Fitting a minibinder to a YtkA-like protein

How does a small helical protein hold on to a surface where acidic side chains, histidines and greasy methionines and leucines lie side by side? Covering the greasy groups pays, but each polar group taken out of water needs a new partner. That is the problem posed by our target, a YtkA-like protein from Bacilli.

Here is the target sequence: MFKKRNLALLLGSVLLLAACNGDEETEESDEHQGHDQDHDSSEVAMLEVEIDMPDTATAGESIEIGAHVTYDGEDETEADQVEFEIKLDDESLDSIVAEHTEDGNYVIEYTFEDTGEYEVIAHTDAHSLHTMPNQTITVED

And here is the starting 82-residue minibinder: SLLEEFERFLKDFRRALRRESRISSEDAYERFFREELGDFFRRYPRIGRLYRREKRKVPGDLPFSQELQIIYQRIRRRLRAQ

Predicted complex (target, then binder):
Amino acid sequence: MFKKRNLALLLGSVLLLAACNGDEETEESDEHQGHDQDHDSSEVAMLEVEIDMPDTATAGESIEIGAHVTYDGEDETEADQVEFEIKLDDESLDSIVAEHTEDGNYVIEYTFEDTGEYEVIAHTDAHSLHTMPNQTITVED
Amino acid sequence: SLLEEFERFLKDFRRALRRESRISSEDAYERFFREELGDFFRRYPRIGRLYRREKRKVPGDLPFSQELQIIYQRIRRRLRAQ
Repeated sequence: MFKKRNLALLLGSVLLLAACNGDEETEESDEHQGHDQDHDSSEVAMLEVEIDMPDTATAGESIEIGAHVTYDGEDETEADQVEFEIKLDDESLDSIVAEHTEDGNYVIEYTFEDTGEYEVIAHTDAHSLHTMPNQTITVED
Repeated sequence: SLLEEFERFLKDFRRALRRESRISSEDAYERFFREELGDFFRRYPRIGRLYRREKRKVPGDLPFSQELQIIYQRIRRRLRAQ
């Protein structure tokens, strides 16, 4: 629950509000730079993870679940940890640490025992960063 | 250093995140992060000010995990430049 505001806290210190206002609006004075407003966000290195698994699987059959990890657009072969979490209906069924195979790919073998709509989350740590993409897989008879 | 304390906090947070079996979405991740931040920002108010400054500059439509990556790296850059 967020709180809108409490007007009863207004005091005779109203004059100080004017001094605080100036600093918040100076961020728009960046006119002599380029005109590309997204320049700073595009220049930071990003940890990115793509889950590689089929959209569907057959219960009782082993499949391969993978994650391709990149940092600053390059394959990340030394992630601190890639861990796949397997969930069904808010219940975490398994958490499995994957090993690097090659070219930034981290892979496990997994068998879904029962039918259902599962969520697979790839918890990935590297370069003091964390990301946790998820992808759904439908398991059928 | 201040950066090392922030990096340690992030490492401890990631460890705690993995123990929480109900964190499976970006919104849940952000809520859990905010719960853990309060004590850290009270202990290190300079990081709290930097965090809020950099957060205002990040596009509002990014997943929180990507937003946090940007904020951390900009804070790291500022603290290393000192």

Every structure and binding effect here comes from computation, not measurement. Each swap is made in the binder, on the best design so far, which we call the current lead.

We begin with p.Arg14Gln and p.Gln69Glu. Arg14, in helix 1, forms a salt bridge with target Asp125 and contacts Ser128 and His130. Gln69, in helix 4, nestles among target Met46, Leu47 and Leu129, hydrogen-bonding to the Leu47 backbone. The predicted effect is negative, and the binder cannot be placed reliably. Both swaps add net negative charge against an acidic target, a plausible cause, though we cannot separate them.

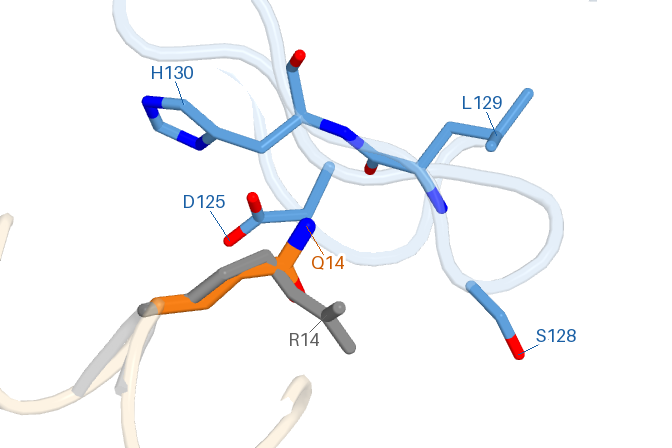
The p.Arg14Gln swap, with the old side chain gray, the new one orange, and target Asp125, Ser128, Leu129 and His130 blue. These views use one predicted model apiece and draw its polar contacts as dashes; the text follows the consensus of the predictions, so the two can differ.

Next comes p.Gln73Tyr, in helix 4, where the glutamine hydrogen-bonds to the backbone of target Ala45 and rests against Leu129. This has a negative predicted effect. Tyrosine finds no lasting partner, and the binder shifts, pulling its Tyr72 off target Ser128 and its Arg74 off target Asp40. The ring probably cannot reproduce the amide's backbone bond.

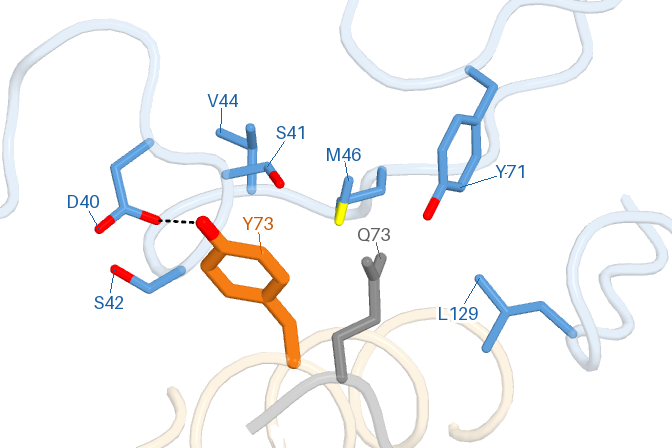
The p.Gln73Tyr swap, with target residues including Val44, Met46, Tyr71 and Leu129.

Now we pair p.Gln73Met, at that same position, with p.Arg77Phe, a turn further on, where arginine grazes target Glu43 and Val44. The effect is predicted to be negative. No dependable docking emerges, and losing the amide may again matter, although the second swap clouds the reading.

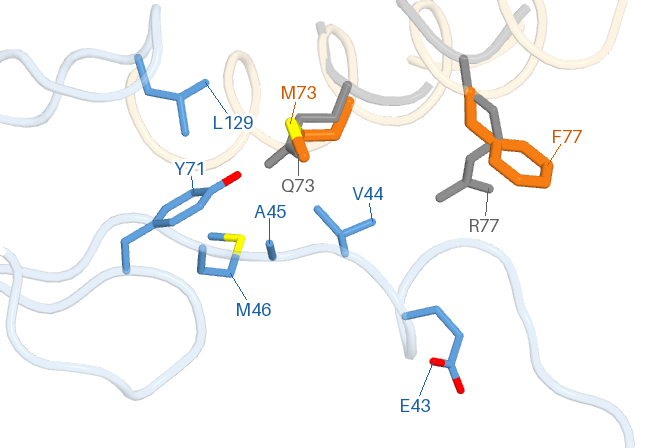
The p.Gln73Met and p.Arg77Phe swaps beside target Glu43, Val44, Ala45 and Leu129.

Still on the starting design, p.Gln66Arg replaces a helix 4 glutamine that lies against target Met46. The predicted effect is positive, and this becomes the current lead. Arginine keeps that contact and adds a salt bridge to target Glu48, while a shift brings binder Arg74 against target Asp38. A long, positively tipped side chain seems suited to a greasy spot beside an acid.

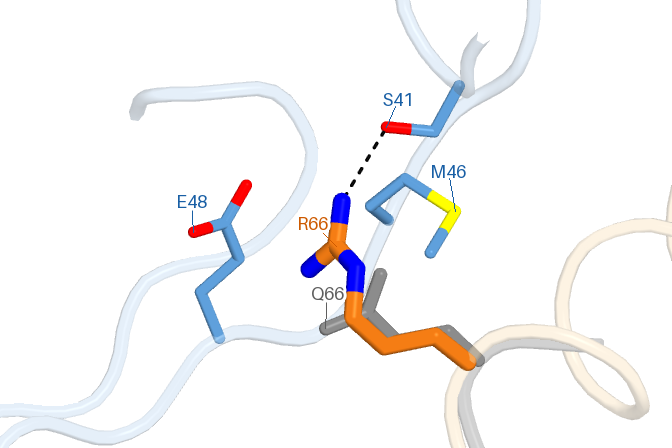
The p.Gln66Arg swap with target Ser41, Met46 and Glu48.

What about p.Glu4Arg, at a helix 1 position with no regular target contact? The predicted effect is about neutral, so we leave it behind. Arginine finds no partner either, and the shifted binder loses its contact with target Asp38. Extra positive charge alone is apparently not enough.

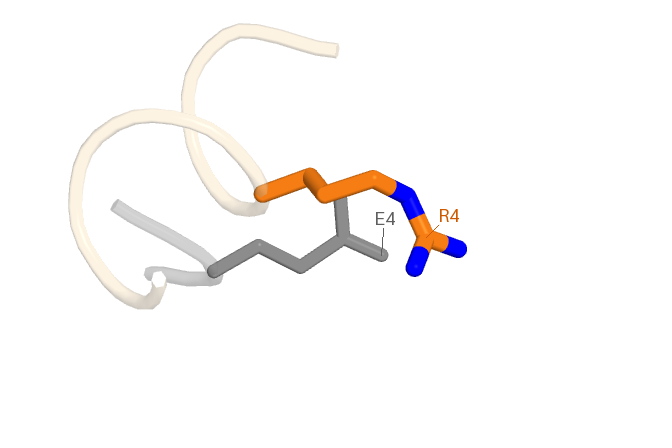
The p.Glu4Arg swap, with no target residue near enough to draw.

The next design combines p.Ile23Val and p.Phe40Leu. Ile23, in a loop, brushes target His123 and Met132, while Phe40, in helix 2, has no consistent target contact. Together they have a positive predicted effect, and both join the current lead. Neither gains a contact, but the binder resettles. Its Leu10 meets target Ser128, its Gln73 lies against target Leu129, and its Arg76 hydrogen-bonds to the backbone of target His127, while its Arg14 lets go of target Asp125 and His130. Smaller side chains may let the helices sit differently, but neither swap can claim the credit.

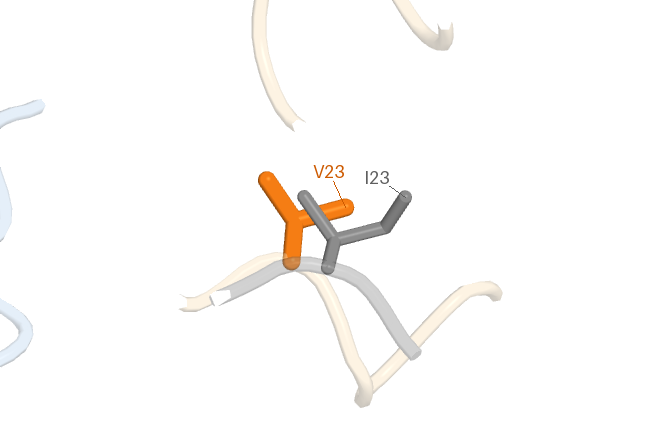
The p.Ile23Val swap, with no target residue within drawing range.

With p.Ala28Glu we change a helix 2 alanine that has no stable target partner. Here the predicted effect is negative. Glutamate has none either, and although the shifted binder shows the bridge from its Arg66 to target Glu48, the contacts do not explain the loss.

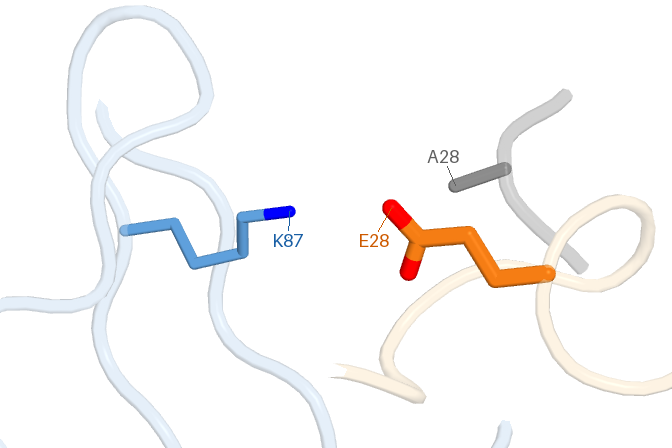
The p.Ala28Glu swap with target Lys87.

Back in helix 4, p.Tyr72Phe removes the hydroxyl from a ring that leans on target Leu129. The predicted effect is strongly negative, with no trustworthy placement of the binder. The hydroxyl seems to matter, though that packing contact does not tell us why.

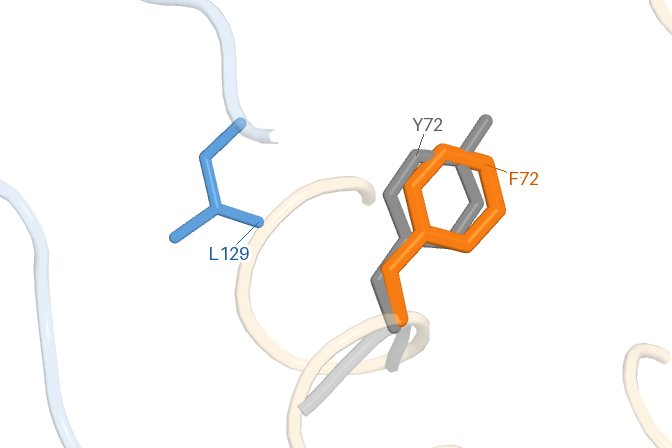
The p.Tyr72Phe swap beside target Leu129.

Alternatively, p.Tyr72His offers target Leu129 a smaller, polar ring. Its predicted effect is also strongly negative. The binder moves, and histidine only skims target Ser128 and Leu129. Taken together, these designs suggest that the position needs tyrosine's combination of reach and polar tip.

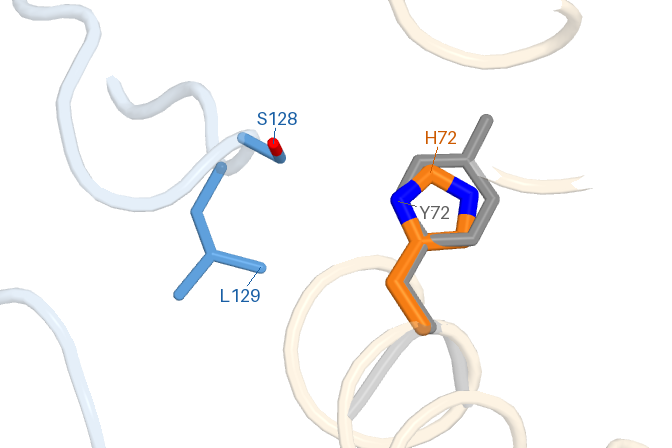
The p.Tyr72His swap with target Ser128 and Leu129.

Now consider p.Arg14Glu with p.Glu26His. In the current lead, Arg14 touches and hydrogen-bonds to target Ser128, and Glu26, in helix 2, grazes target Leu11 and Met132. We get a large negative predicted effect and no reliable docking. Repulsion between binder Glu14 and target Asp125 is plausible, but the histidine could contribute.

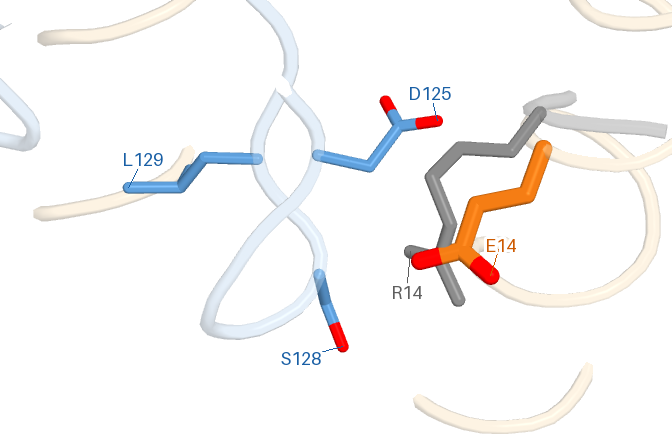
The p.Arg14Glu swap with target Asp125, Ser128 and Leu129.

In helix 1, p.Leu10Ile reshapes a side chain resting on target Ser128. The predicted effect comes out negative. The binder shifts and isoleucine hardly reaches the serine, perhaps because it branches closer to the backbone.

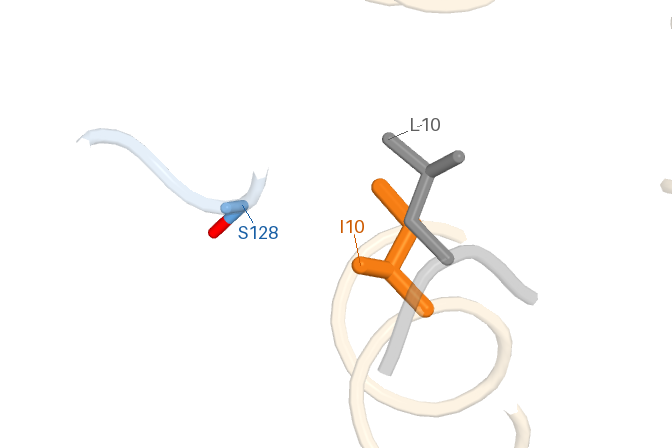
The p.Leu10Ile swap beside target Ser128.

Then come p.Gln69Asp and p.Arg77Asn. Gln69 still bonds to the backbone of target Leu47, and Arg77 now bonds to the backbone of target Asp40 and Glu43 while touching Val44. The predicted effect is sharply negative, and no convincing complex forms. Both replacements are shorter and probably cannot reach those backbone partners. Either could be responsible, though both designs with an acid at binder position 69 fare poorly.

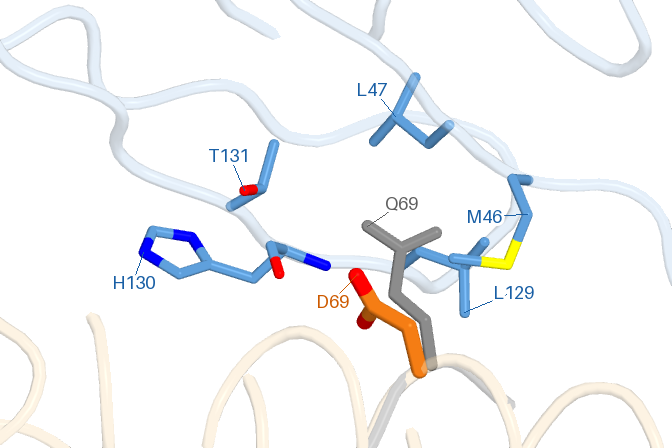
The p.Gln69Asp swap among target residues including Met46, Leu47 and Leu129.

With p.Glu35Arg we reverse a charge in helix 2 that makes no persistent target contact. The predicted effect is positive, so the current lead takes this swap. Arg35 gains no partner, but the binder shifts, with salt bridges from its Arg66 to target Glu48 and its Arg74 to target Asp40. The benefit looks indirect, perhaps through longer-range attraction to the acidic surface.

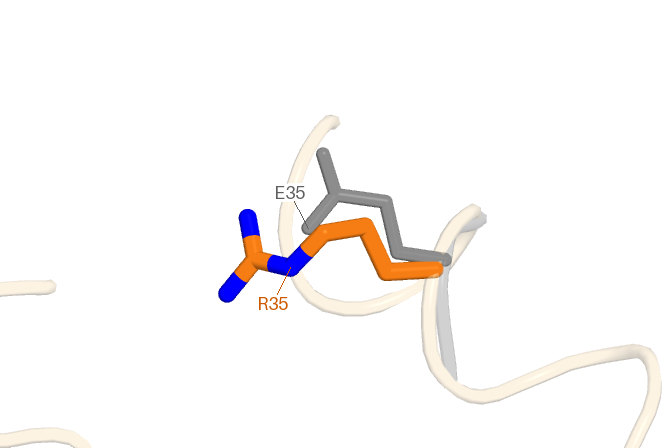
The p.Glu35Arg swap, with no target residue close enough to show.

In the loop after helix 1, p.Ser21Pro replaces a serine with no settled target contact. This brings a large negative predicted effect. Proline brushes target Glu85, and as the binder moves, its Ile70 meets target Val44 and its Arg74 loses the bridge to target Asp40. Proline's restricted backbone may distort the loop.

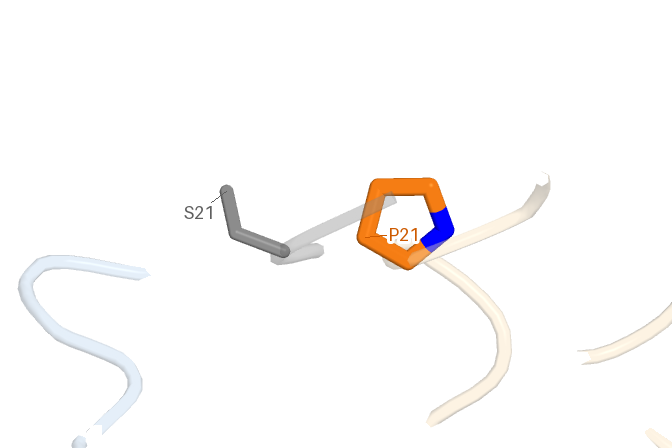
The p.Ser21Pro swap, with no target residue near enough to draw.

Another design joins p.Leu17Glu and p.Arg56Gln. Leu17, in helix 1, lies against target His130, whereas Arg56, in helix 3, has no regular target partner. The predicted effect is strongly negative. In the shifted complex, binder Gln56 remains unengaged and binder Glu17 sits near target Asp125. Trading greasy packing for like-charge repulsion is the likely problem, although that swap is not tested alone.

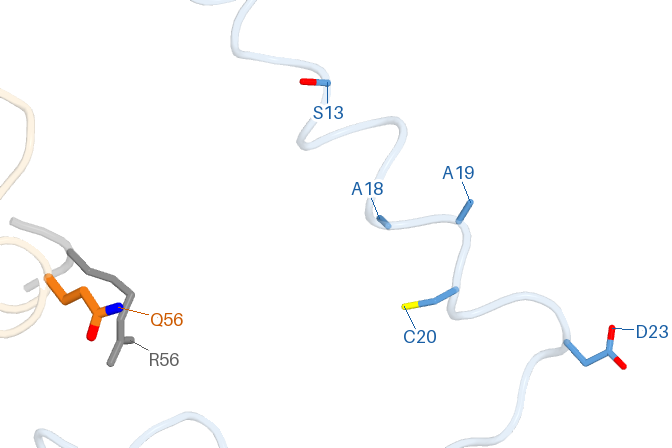
The p.Arg56Gln swap with target Ser13, Ala18, Ala19, Cys20 and Asp23.

In helix 2 we turn to p.Asp27Asn and p.Tyr29Phe. Asp27 lightly touches target Phe2, and Tyr29 presses against target His130 and Met132. The effect is predicted to be strongly negative, and the binder has no dependable placement. Another lost tyrosine hydroxyl is suggestive, but the lost aspartate may matter too.

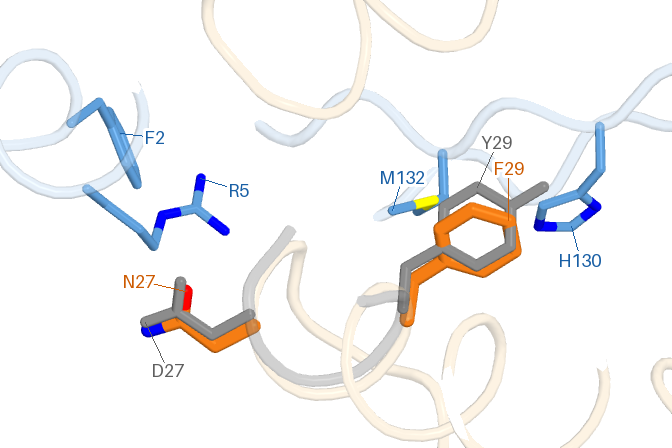
The p.Tyr29Phe and p.Asp27Asn swaps with target Phe2, Arg5, His130 and Met132.

The best design overall carries p.Ile23Val, p.Glu35Arg, p.Phe40Leu and p.Gln66Arg. Against the start, their predicted effect is strongly positive, and the interface is modelled with confidence.

Here is its sequence: SLLEEFERFLKDFRRALRRESRVSSEDAYERFFRRELGDLFRRYPRIGRLYRREKRKVPGDLPFSRELQIIYQRIRRRLRAQ

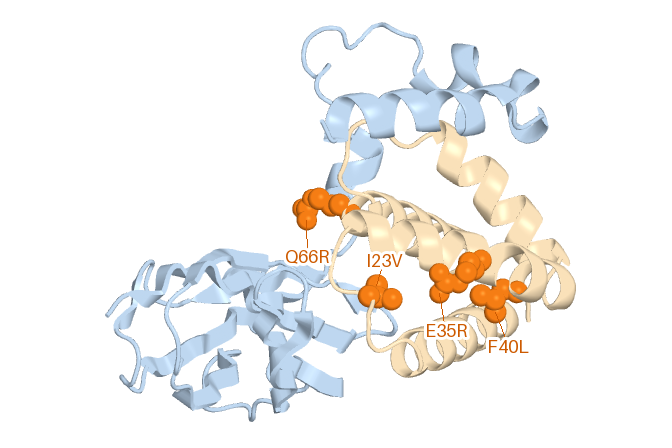
The whole final complex, with the target pale blue, the binder pale orange and the changed side chains as orange spheres.

So what does this target want? The predictions favor a helix 4 whose long side chains combine packing with polar bonds. Binder Gln69 and Gln73 bond to the target backbone at Leu47 and Ala45, binder Tyr72 covers target Leu129, and binder Arg66, Arg74 and Arg77 pair with target Glu48, Asp40 and Glu43. Alongside, they favor binder Leu10 against target Ser128, binder Leu17 and Tyr29 against target His130, and binder Arg14 and Arg18 bridging to target Asp80 and Asp125.

Beyond these contacts, the predictions favor binder Val23 with Leu40, and Arg35. They argue against adding acids near this acidic surface, replacing the backbone-bonding glutamines or interface tyrosines, and putting proline at binder position 21.